Substitutions in a minibinder against an HTH MarR-type domain-containing protein

The target is an HTH MarR-type domain-containing protein from Alphaproteobacteria.

Target sequence: MAKNVLPTISFAGLTELLGYQIRQAQTASFRDLAGPFRKLGITPGEFSLLTIIDANMDIRQLDLVRIYGLDKSTLSVAVNRLSDRGMIRRRRLPQDRRNQGLSLTDAGQDLLQTATRIVNDQEDRMKMVISPQELDVLMGALRRIAATLRER

Starting binder sequence: SKEEEIKELIEKLEEVAEEIVEIAKELEEGEISEELWEKGEELMEILEELKEKMSEEALEAVIKALFDFADENDIPGISLTMFEDFLLFFFR

Predicted complex (target, then binder):
């Protein structure tokens, strides 16, 4: 027997909650990435970090914490792990001797390029079920919700 | 004492991390689990409490141990990183 059908279950309005739908979509997205990302040895969070560093050569960890709202301790651990693997490097900055800038190595760029193709494939599949107009509305709504909840 | 509180939190953190591994092992690829998500939130709450009670260096050691634990147990990266991604890295 492959999977049993559960008894009749009432979701009692659970499916009408924005929080429920947001969690379902995020969980599905992460699980879809899990296999391909495991083969690369990268997490979704590490992908995001590499993406930000690639776009902002010589960005400091301080900048990541302050501008992008990243947790300092977890960021430090993630940066060290990527650096130990040879994916990012630190460089002294002429204007700030106390903090080093971060940039991708060639290996880090290659890893990011591969991971980006995986993410773009997922994006394409998700966008097949959403019109361009729906996508614009959805993105705006999600950004407003996130901003409102962070202000607490 | 503060040291006793930290010890209890670390023991609870380890217990929750082990529960996450056990739940993840039972899931099929693509299966959604509210229990896994709820345990992830519990892990985050413990980490936030530890952040209030310990030095940055000590907290970094705890976080590194969690990453190492995930690597050693060959679980999907998503199960342990979900709540660190909420704290560190955003998808929109």
């Amino acid at each position: 027997m492959a999977k049993n059908v559960l008894p009749t279950i009432s979701f009692a309005g659970l499916t009408e909650l924005l929080g429920y739908q947001i969690r379902q979509a995020q969980t599905a997205s992460f699980r879809d990435l899990a296999g391909p990302f495991r083969k690369l040895g990268i997490t979704p969070g590490e992908f995001s970090l590499l993406t930000i560093i690639d776009a902002n050569m010589d960005i400091r960890q301080l900048d990541l914490v302050r501008i992008y709202g990243l947790d300092k301790s977890t960021l430090s651990v993630a940066v060290n792990r990527l650096s130990d693997r040879g994916m990012i490097r630190r460089r002294r900055l002429p204007q700030d001797r106390r903090n080093q800038g971060l940039s991708l190595t060639d290996a880090g760029q290659d890893l990011l390029q591969t991971a980006t193709r995986i993410v773009n494939d997922q994006e394409d599949r998700m966008k097949m079920v959403i019109s361009p107009q729906e996508l614009d509305v959805l993105m705006g709504a999600l950004r407003r919700i996130a901003a409102t909840l962070r202000e607490r | 004492s503060k040291e006793e509180e930290i010890k209890e939190l670390i023991e609870k953190l380890e217990e929750v991390a082990e529960e996450i591994v056990e739940i993840a092992k039972e899931l099929e690829e693509g299966e959604i689990s509210e229990e896994l998500w709820e345990k992830g939130e519990e892990l985050m709450e413990i980490l936030e409490e530890l952040k209030e009670k310990m030095s940055e260096e000590a907290l970094e050691a705890v976080i590194k141990a969690l990453f190492d634990f995930a690597d050693e147990n060959d679980i999907p990266g998503i199960s342990l990183t979900m709540f660190e991604d909420f704290l560190l890295f955003f998808f929109r």

All structures and binding outcomes described here are computed predictions, not measurements.

Step 1 makes L87Y in the binder's fourth helix, and binding is expected to decrease relative to the starting design. An aliphatic side chain becomes a larger, more polar ring, but neither design docks reliably, so no contact explains the loss. The starting design remains the incumbent.

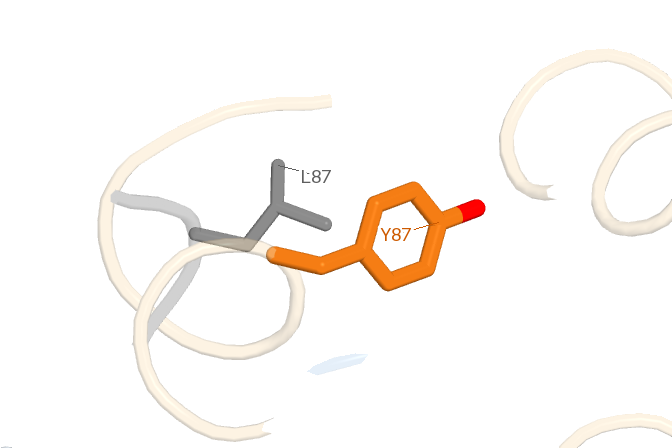
L87Y, with the old binder laid onto the new pose and no target residue near enough to draw (in close-ups, the old side chain is gray, the new one orange and target residues blue). Dashes in these pictures mark polar contacts in a single prediction; a bond that most other predictions lack is treated as absent in the text.

Step 2, E60D in the third helix, gives a weaker predicted binder than the incumbent. The acid keeps its charge but loses reach. Placement is again uncertain for both designs, leaving the cause unresolved, and Glu60 stays.

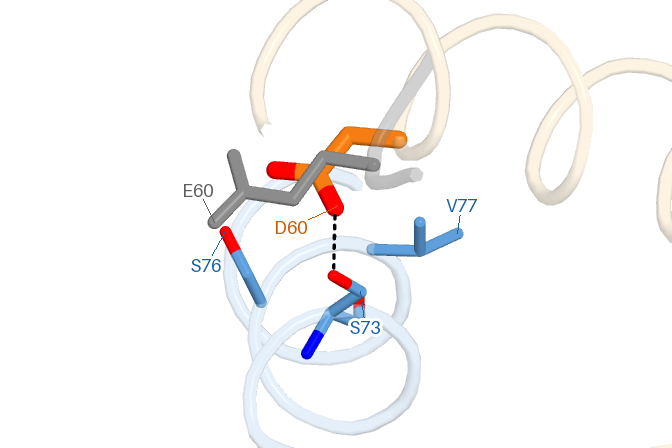
E60D with target Ser73, Ser76 and Val77.

Step 3, F89L in the fourth helix, yields a stronger predicted hit. The binder now takes a defined position, with Leu89 against target Phe30 and Gly45. A hydrophobic side chain plausibly suits this nonpolar surface, although the uncertain earlier pose hides why leucine outperforms phenylalanine here. This variant becomes the incumbent.

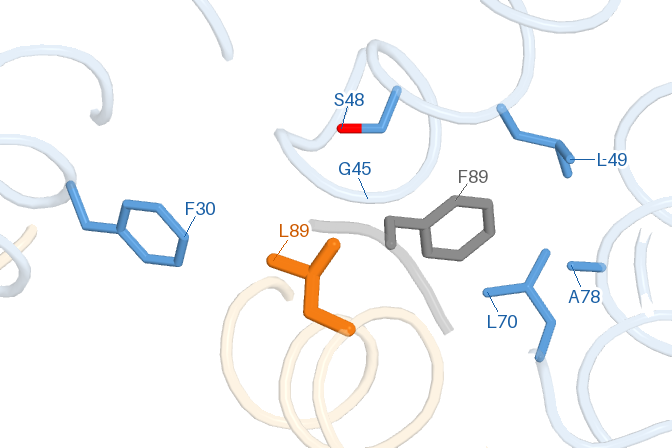
F89L with target Phe30, Gly45, Ser48, Leu49, Leu70 and Ala78.

Step 4 pairs L59I and D85E, which presumably make the binder far inferior to the incumbent. In the third helix, Leu59 rests on target Ser73. In the fourth, Asp85 touches target Phe30 and Pro44 and hydrogen-bonds to the Gly45 backbone. The variant has no reliable pose. Either the branching of isoleucine or the extra length of glutamate could disturb the fit, and neither is kept.

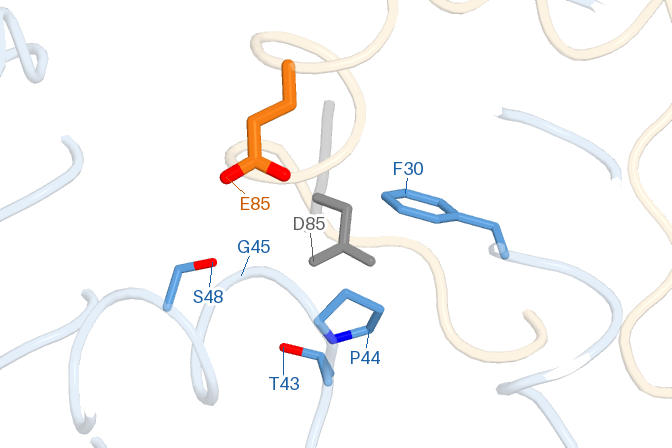
D85E, laid onto the earlier design's pose, with target Phe30, Thr43, Pro44, Gly45 and Ser48.

Step 5 introduces E34W and I63W, and the variant is predicted to bind far worse. Glu34, in the second helix, forms a salt bridge with target Arg23, while Ile63, in the third, lies against target Ser73, Thr74 and Val77. Docking becomes uncertain with the tryptophans. Crowding at position 63 is plausible but cannot be separated from the change at 34. Both are discarded.

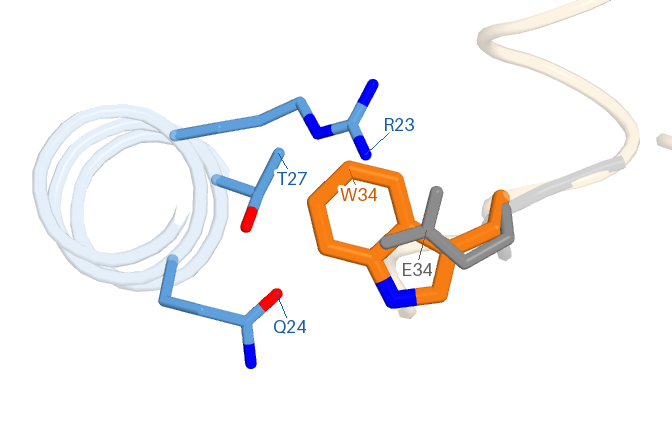
E34W, laid onto the earlier design's pose, with target Arg23, Gln24 and Thr27.

With E28N and F90L in step 6, binding is expected to fall far below that of the incumbent. Loop residue Glu28 pairs with target Arg31, an ionic interaction that neutral asparagine cannot reproduce, whereas Phe90 in the fourth helix only grazes target Gln26. No defined pose survives. The lost charge is a possible cause, though it is not isolated, and the incumbent stands.

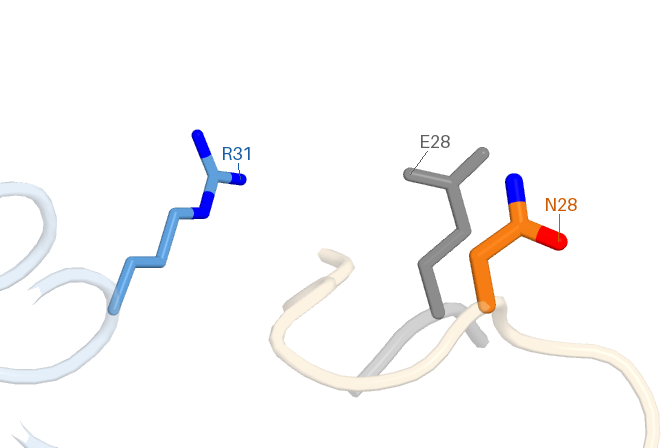
E28N with target Arg31.

Step 7 combines I63S and D85L to give a far weaker predicted binder, again without dependable docking. Serine offers little of the surface that Ile63 presents to target Ser73, Thr74 and Val77, and leucine's side chain cannot make the hydrogen bond from Asp85 to the target's Gly45 backbone. Either loss could be responsible, and both substitutions are dropped.

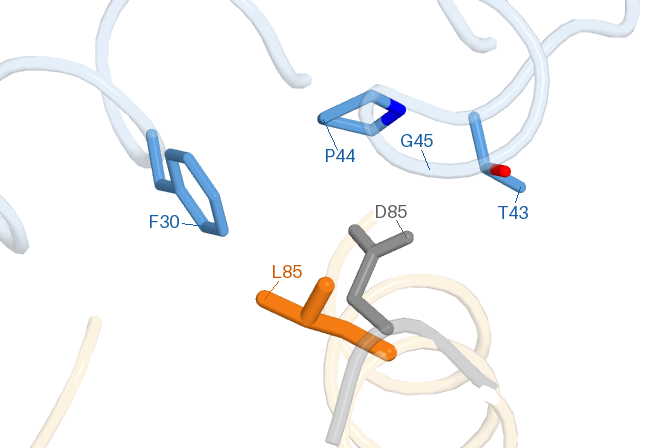
D85L, laid onto the earlier design's pose, with target Phe30, Thr43, Pro44 and Gly45.

Step 8, D74G in a binder loop, yields a far weaker predicted hit. Asp74 forms a salt bridge with target Arg38, and the glycine variant cannot be placed with confidence. Removing the charge, loosening the loop, or both may account for this. Asp74 is retained.

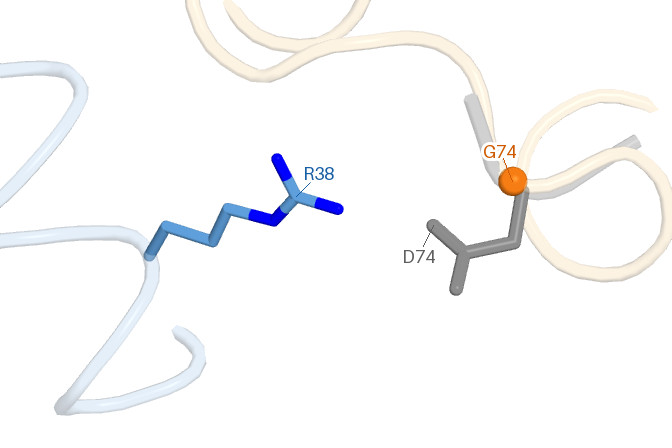
D74G with target Arg38.

In step 9, I78Y and E84I presumably make the binder far superior to the incumbent. Loop position 78 has no consistent target contact before or after. Glu84, in the fourth helix, pairs with target Arg81 but also sits near the like-charged target Glu46, and Ile84 engages neither. Relief of that repulsion may outweigh the lost salt bridge, although a contribution from Tyr78 cannot be excluded.

The interface also shifts. Binder Glu29 and Met82 reach target Gly35 and Ala34, respectively, and Glu60 hydrogen-bonds to target Asn80. Binder Trp37, Thr81 and Asp85 lose their respective packing against target Thr27, Thr43 and Pro44. Both substitutions enter the incumbent.

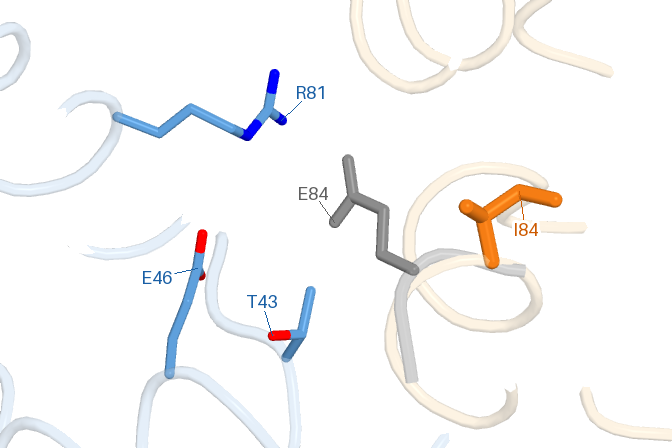
E84I with target Thr43, Glu46 and Arg81.

Step 10 makes F86R and F91G, and the variant is predicted to bind about as well as the incumbent. In the fourth helix, Phe86 packs against target Gln26 and Phe30, whereas Arg86 keeps the Phe30 contact and hydrogen-bonds to target Gln26 and Thr27. Glycine at loop position 91 gives up packing on Gln26, and binder Glu60 and Met82 lose contact with target Asn80 and Arg38, respectively. Gains and losses may cancel, and the pair is not adopted.

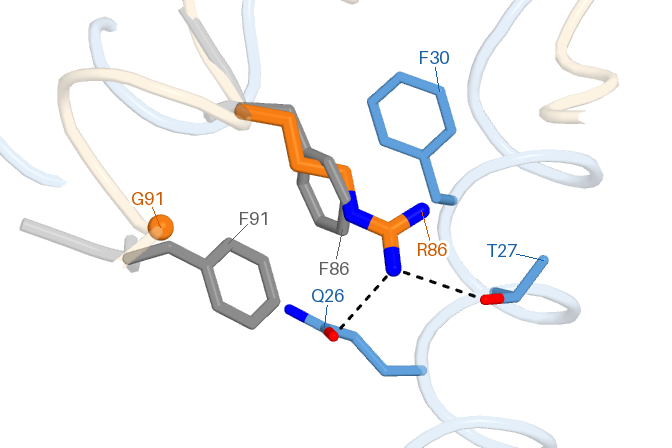
F86R and F91G with target Gln26, Thr27 and Phe30.

With E34K and E56D in step 11, binding is expected to stay level. Lys34 loses the salt bridge to target Arg23. In the third helix, the shorter Asp56 loses the one to target Lys72 but preserves a backbone hydrogen bond to target Ser73. These ion pairs appear dispensable in this background, perhaps because water competes for them. The incumbent is unchanged.

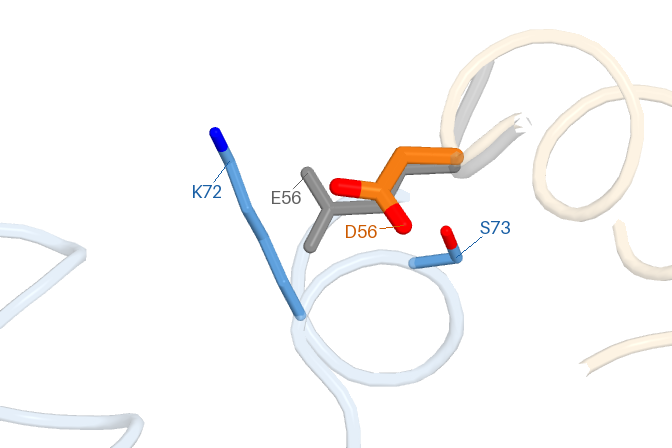
E56D with target Lys72 and Ser73.

Step 12, K51M in the second helix, is no different from the incumbent in predicted binding. Lys51 only brushes target Asp71, while Met51 packs against it. Elsewhere, binder Glu29, Glu60 and Phe91 lose their respective contacts with target Gly35, Asn80 and Gln26. Nonpolar packing against an acid probably offers little, and Lys51 stays.

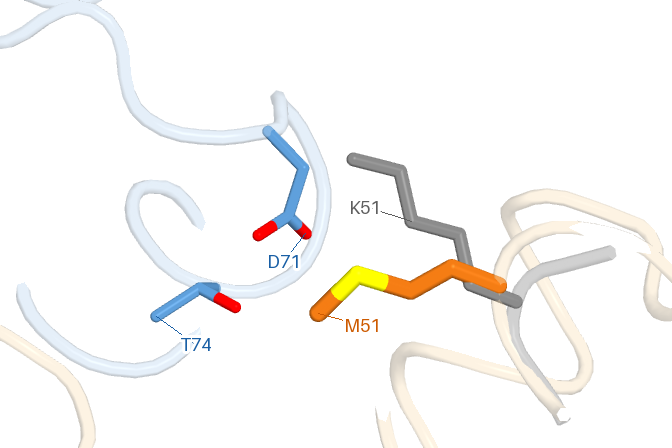
K51M with target Asp71 and Thr74.

Step 13, I32V in a binder loop, yields a comparable predicted hit. The smaller valine maintains packing on target Phe30 and adds target Thr27. Either branched hydrophobic residue seems adequate, and Ile32 is kept.

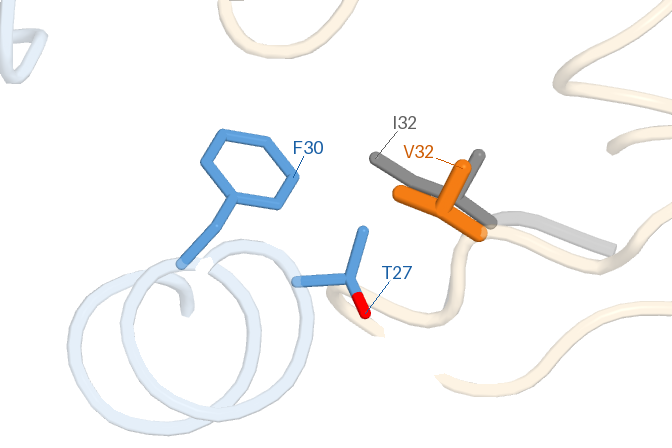
I32V with target Thr27 and Phe30.

In step 14, F86M presumably leaves the binder on par with the incumbent. Methionine loses target Gln26 but still covers target Phe30, as phenylalanine and arginine do. The position therefore seems to accept varied long side chains without needing a ring. Phe86 remains.

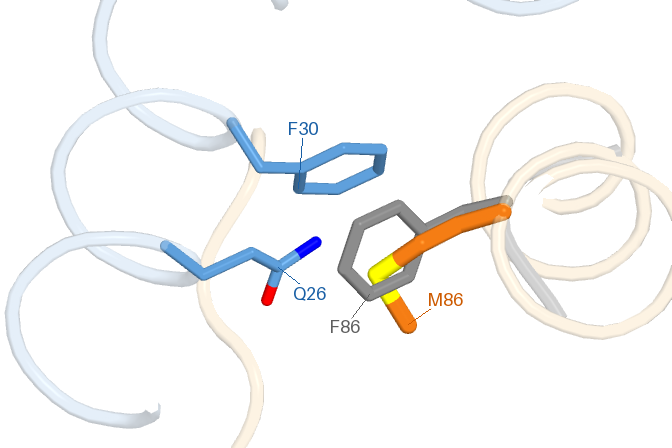
F86M with target Gln26 and Phe30.

Step 15 makes L89I, and predicted binding is about the same. Leu89 now contacts target Gly45 and Ala78, while isoleucine reaches only Gly45. Rearranging a side chain of the same size apparently matters little, and the substitution is not carried forward.

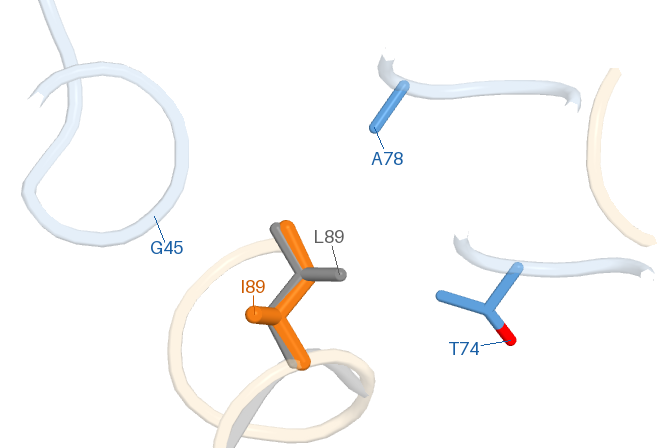
L89I with target Gly45, Thr74 and Ala78.

With the loop substitutions E29K and R92I in step 16, binding is expected to decrease. Glu29 packs against target Ala34 and Gly35, whereas Lys29 only skims target Arg31 and Ala34. Arg92 has marginal contact with target Asp71, while Ile92 settles against target Leu33, Pro44 and Phe47. Binder Glu60 and Met82 again lose target Asn80 and Arg38. A lysine near the target's arginines may cost more than the new packing returns, but the effects are not separated. Neither is kept.

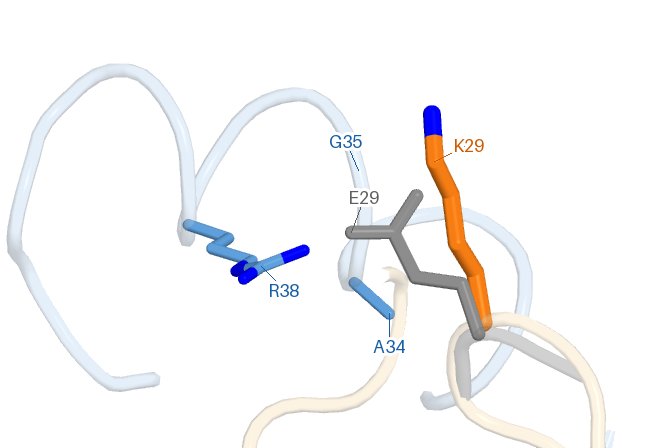
E29K with target Ala34, Gly35 and Arg38.

Step 17, L89F, gives a stronger predicted binder than the incumbent. The ring retains leucine's contacts with target Gly45 and Ala78 and extends to target Leu49, Tyr68 and Leu70, probably filling this hydrophobic pocket more completely. Binder Glu29, Trp37 and Leu88 gain packing on target Arg38, Thr27 and Thr74, respectively, while Glu60 loses target Asn80 and Phe91 loses target Gln26. Because this reverses step 3, the benefit of phenylalanine appears to depend on the background containing Tyr78 and Ile84. The substitution is accepted.

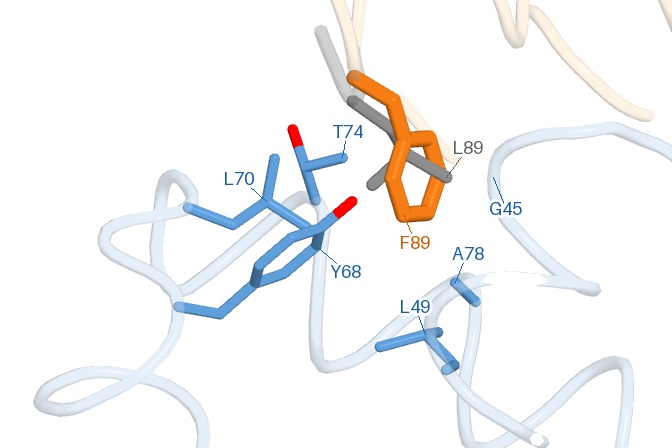
L89F with target Gly45, Leu49, Tyr68, Leu70, Thr74 and Ala78.

This variant is the best design overall. It differs from the start only by I78Y and E84I, yet has a confidently modelled interface and far better predicted binding.

Final binder sequence: SKEEEIKELIEKLEEVAEEIVEIAKELEEGEISEELWEKGEELMEILEELKEKMSEEALEAVIKALFDFADENDIPGYSLTMFIDFLLFFFR

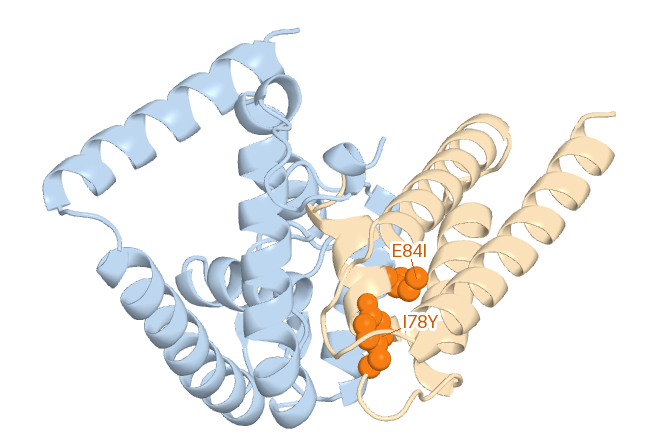
The final complex, with the target pale blue, the binder pale orange and side chains that differ from the start as orange spheres.

The predictions favor a hydrophobic center on the binder's fourth helix. Phe89 fills the pocket around target Leu49, Tyr68 and Leu70, given Tyr78 and Ile84, while Met82 and a long side chain at 86 cover target Phe30. They also favor retaining Asp85 for hydrogen bonds to target Thr43 and the Gly45 backbone, and medium aliphatic residues at 59 and 63 against the target helix bearing Ser73, although these positions are varied only in paired substitutions.

Around this center, the models favor acids at binder positions 28 and 29, facing target Arg31 and Arg38. Asp74 is also worth keeping, though its salt bridge is absent from the final model. Binder positions 32, 34, 51 and 56 tolerate some change. The features to avoid are glycine at 74 and, less certainly, an acid at 84 beside target Glu46, a positive charge at 29, and very large or very small side chains at 63.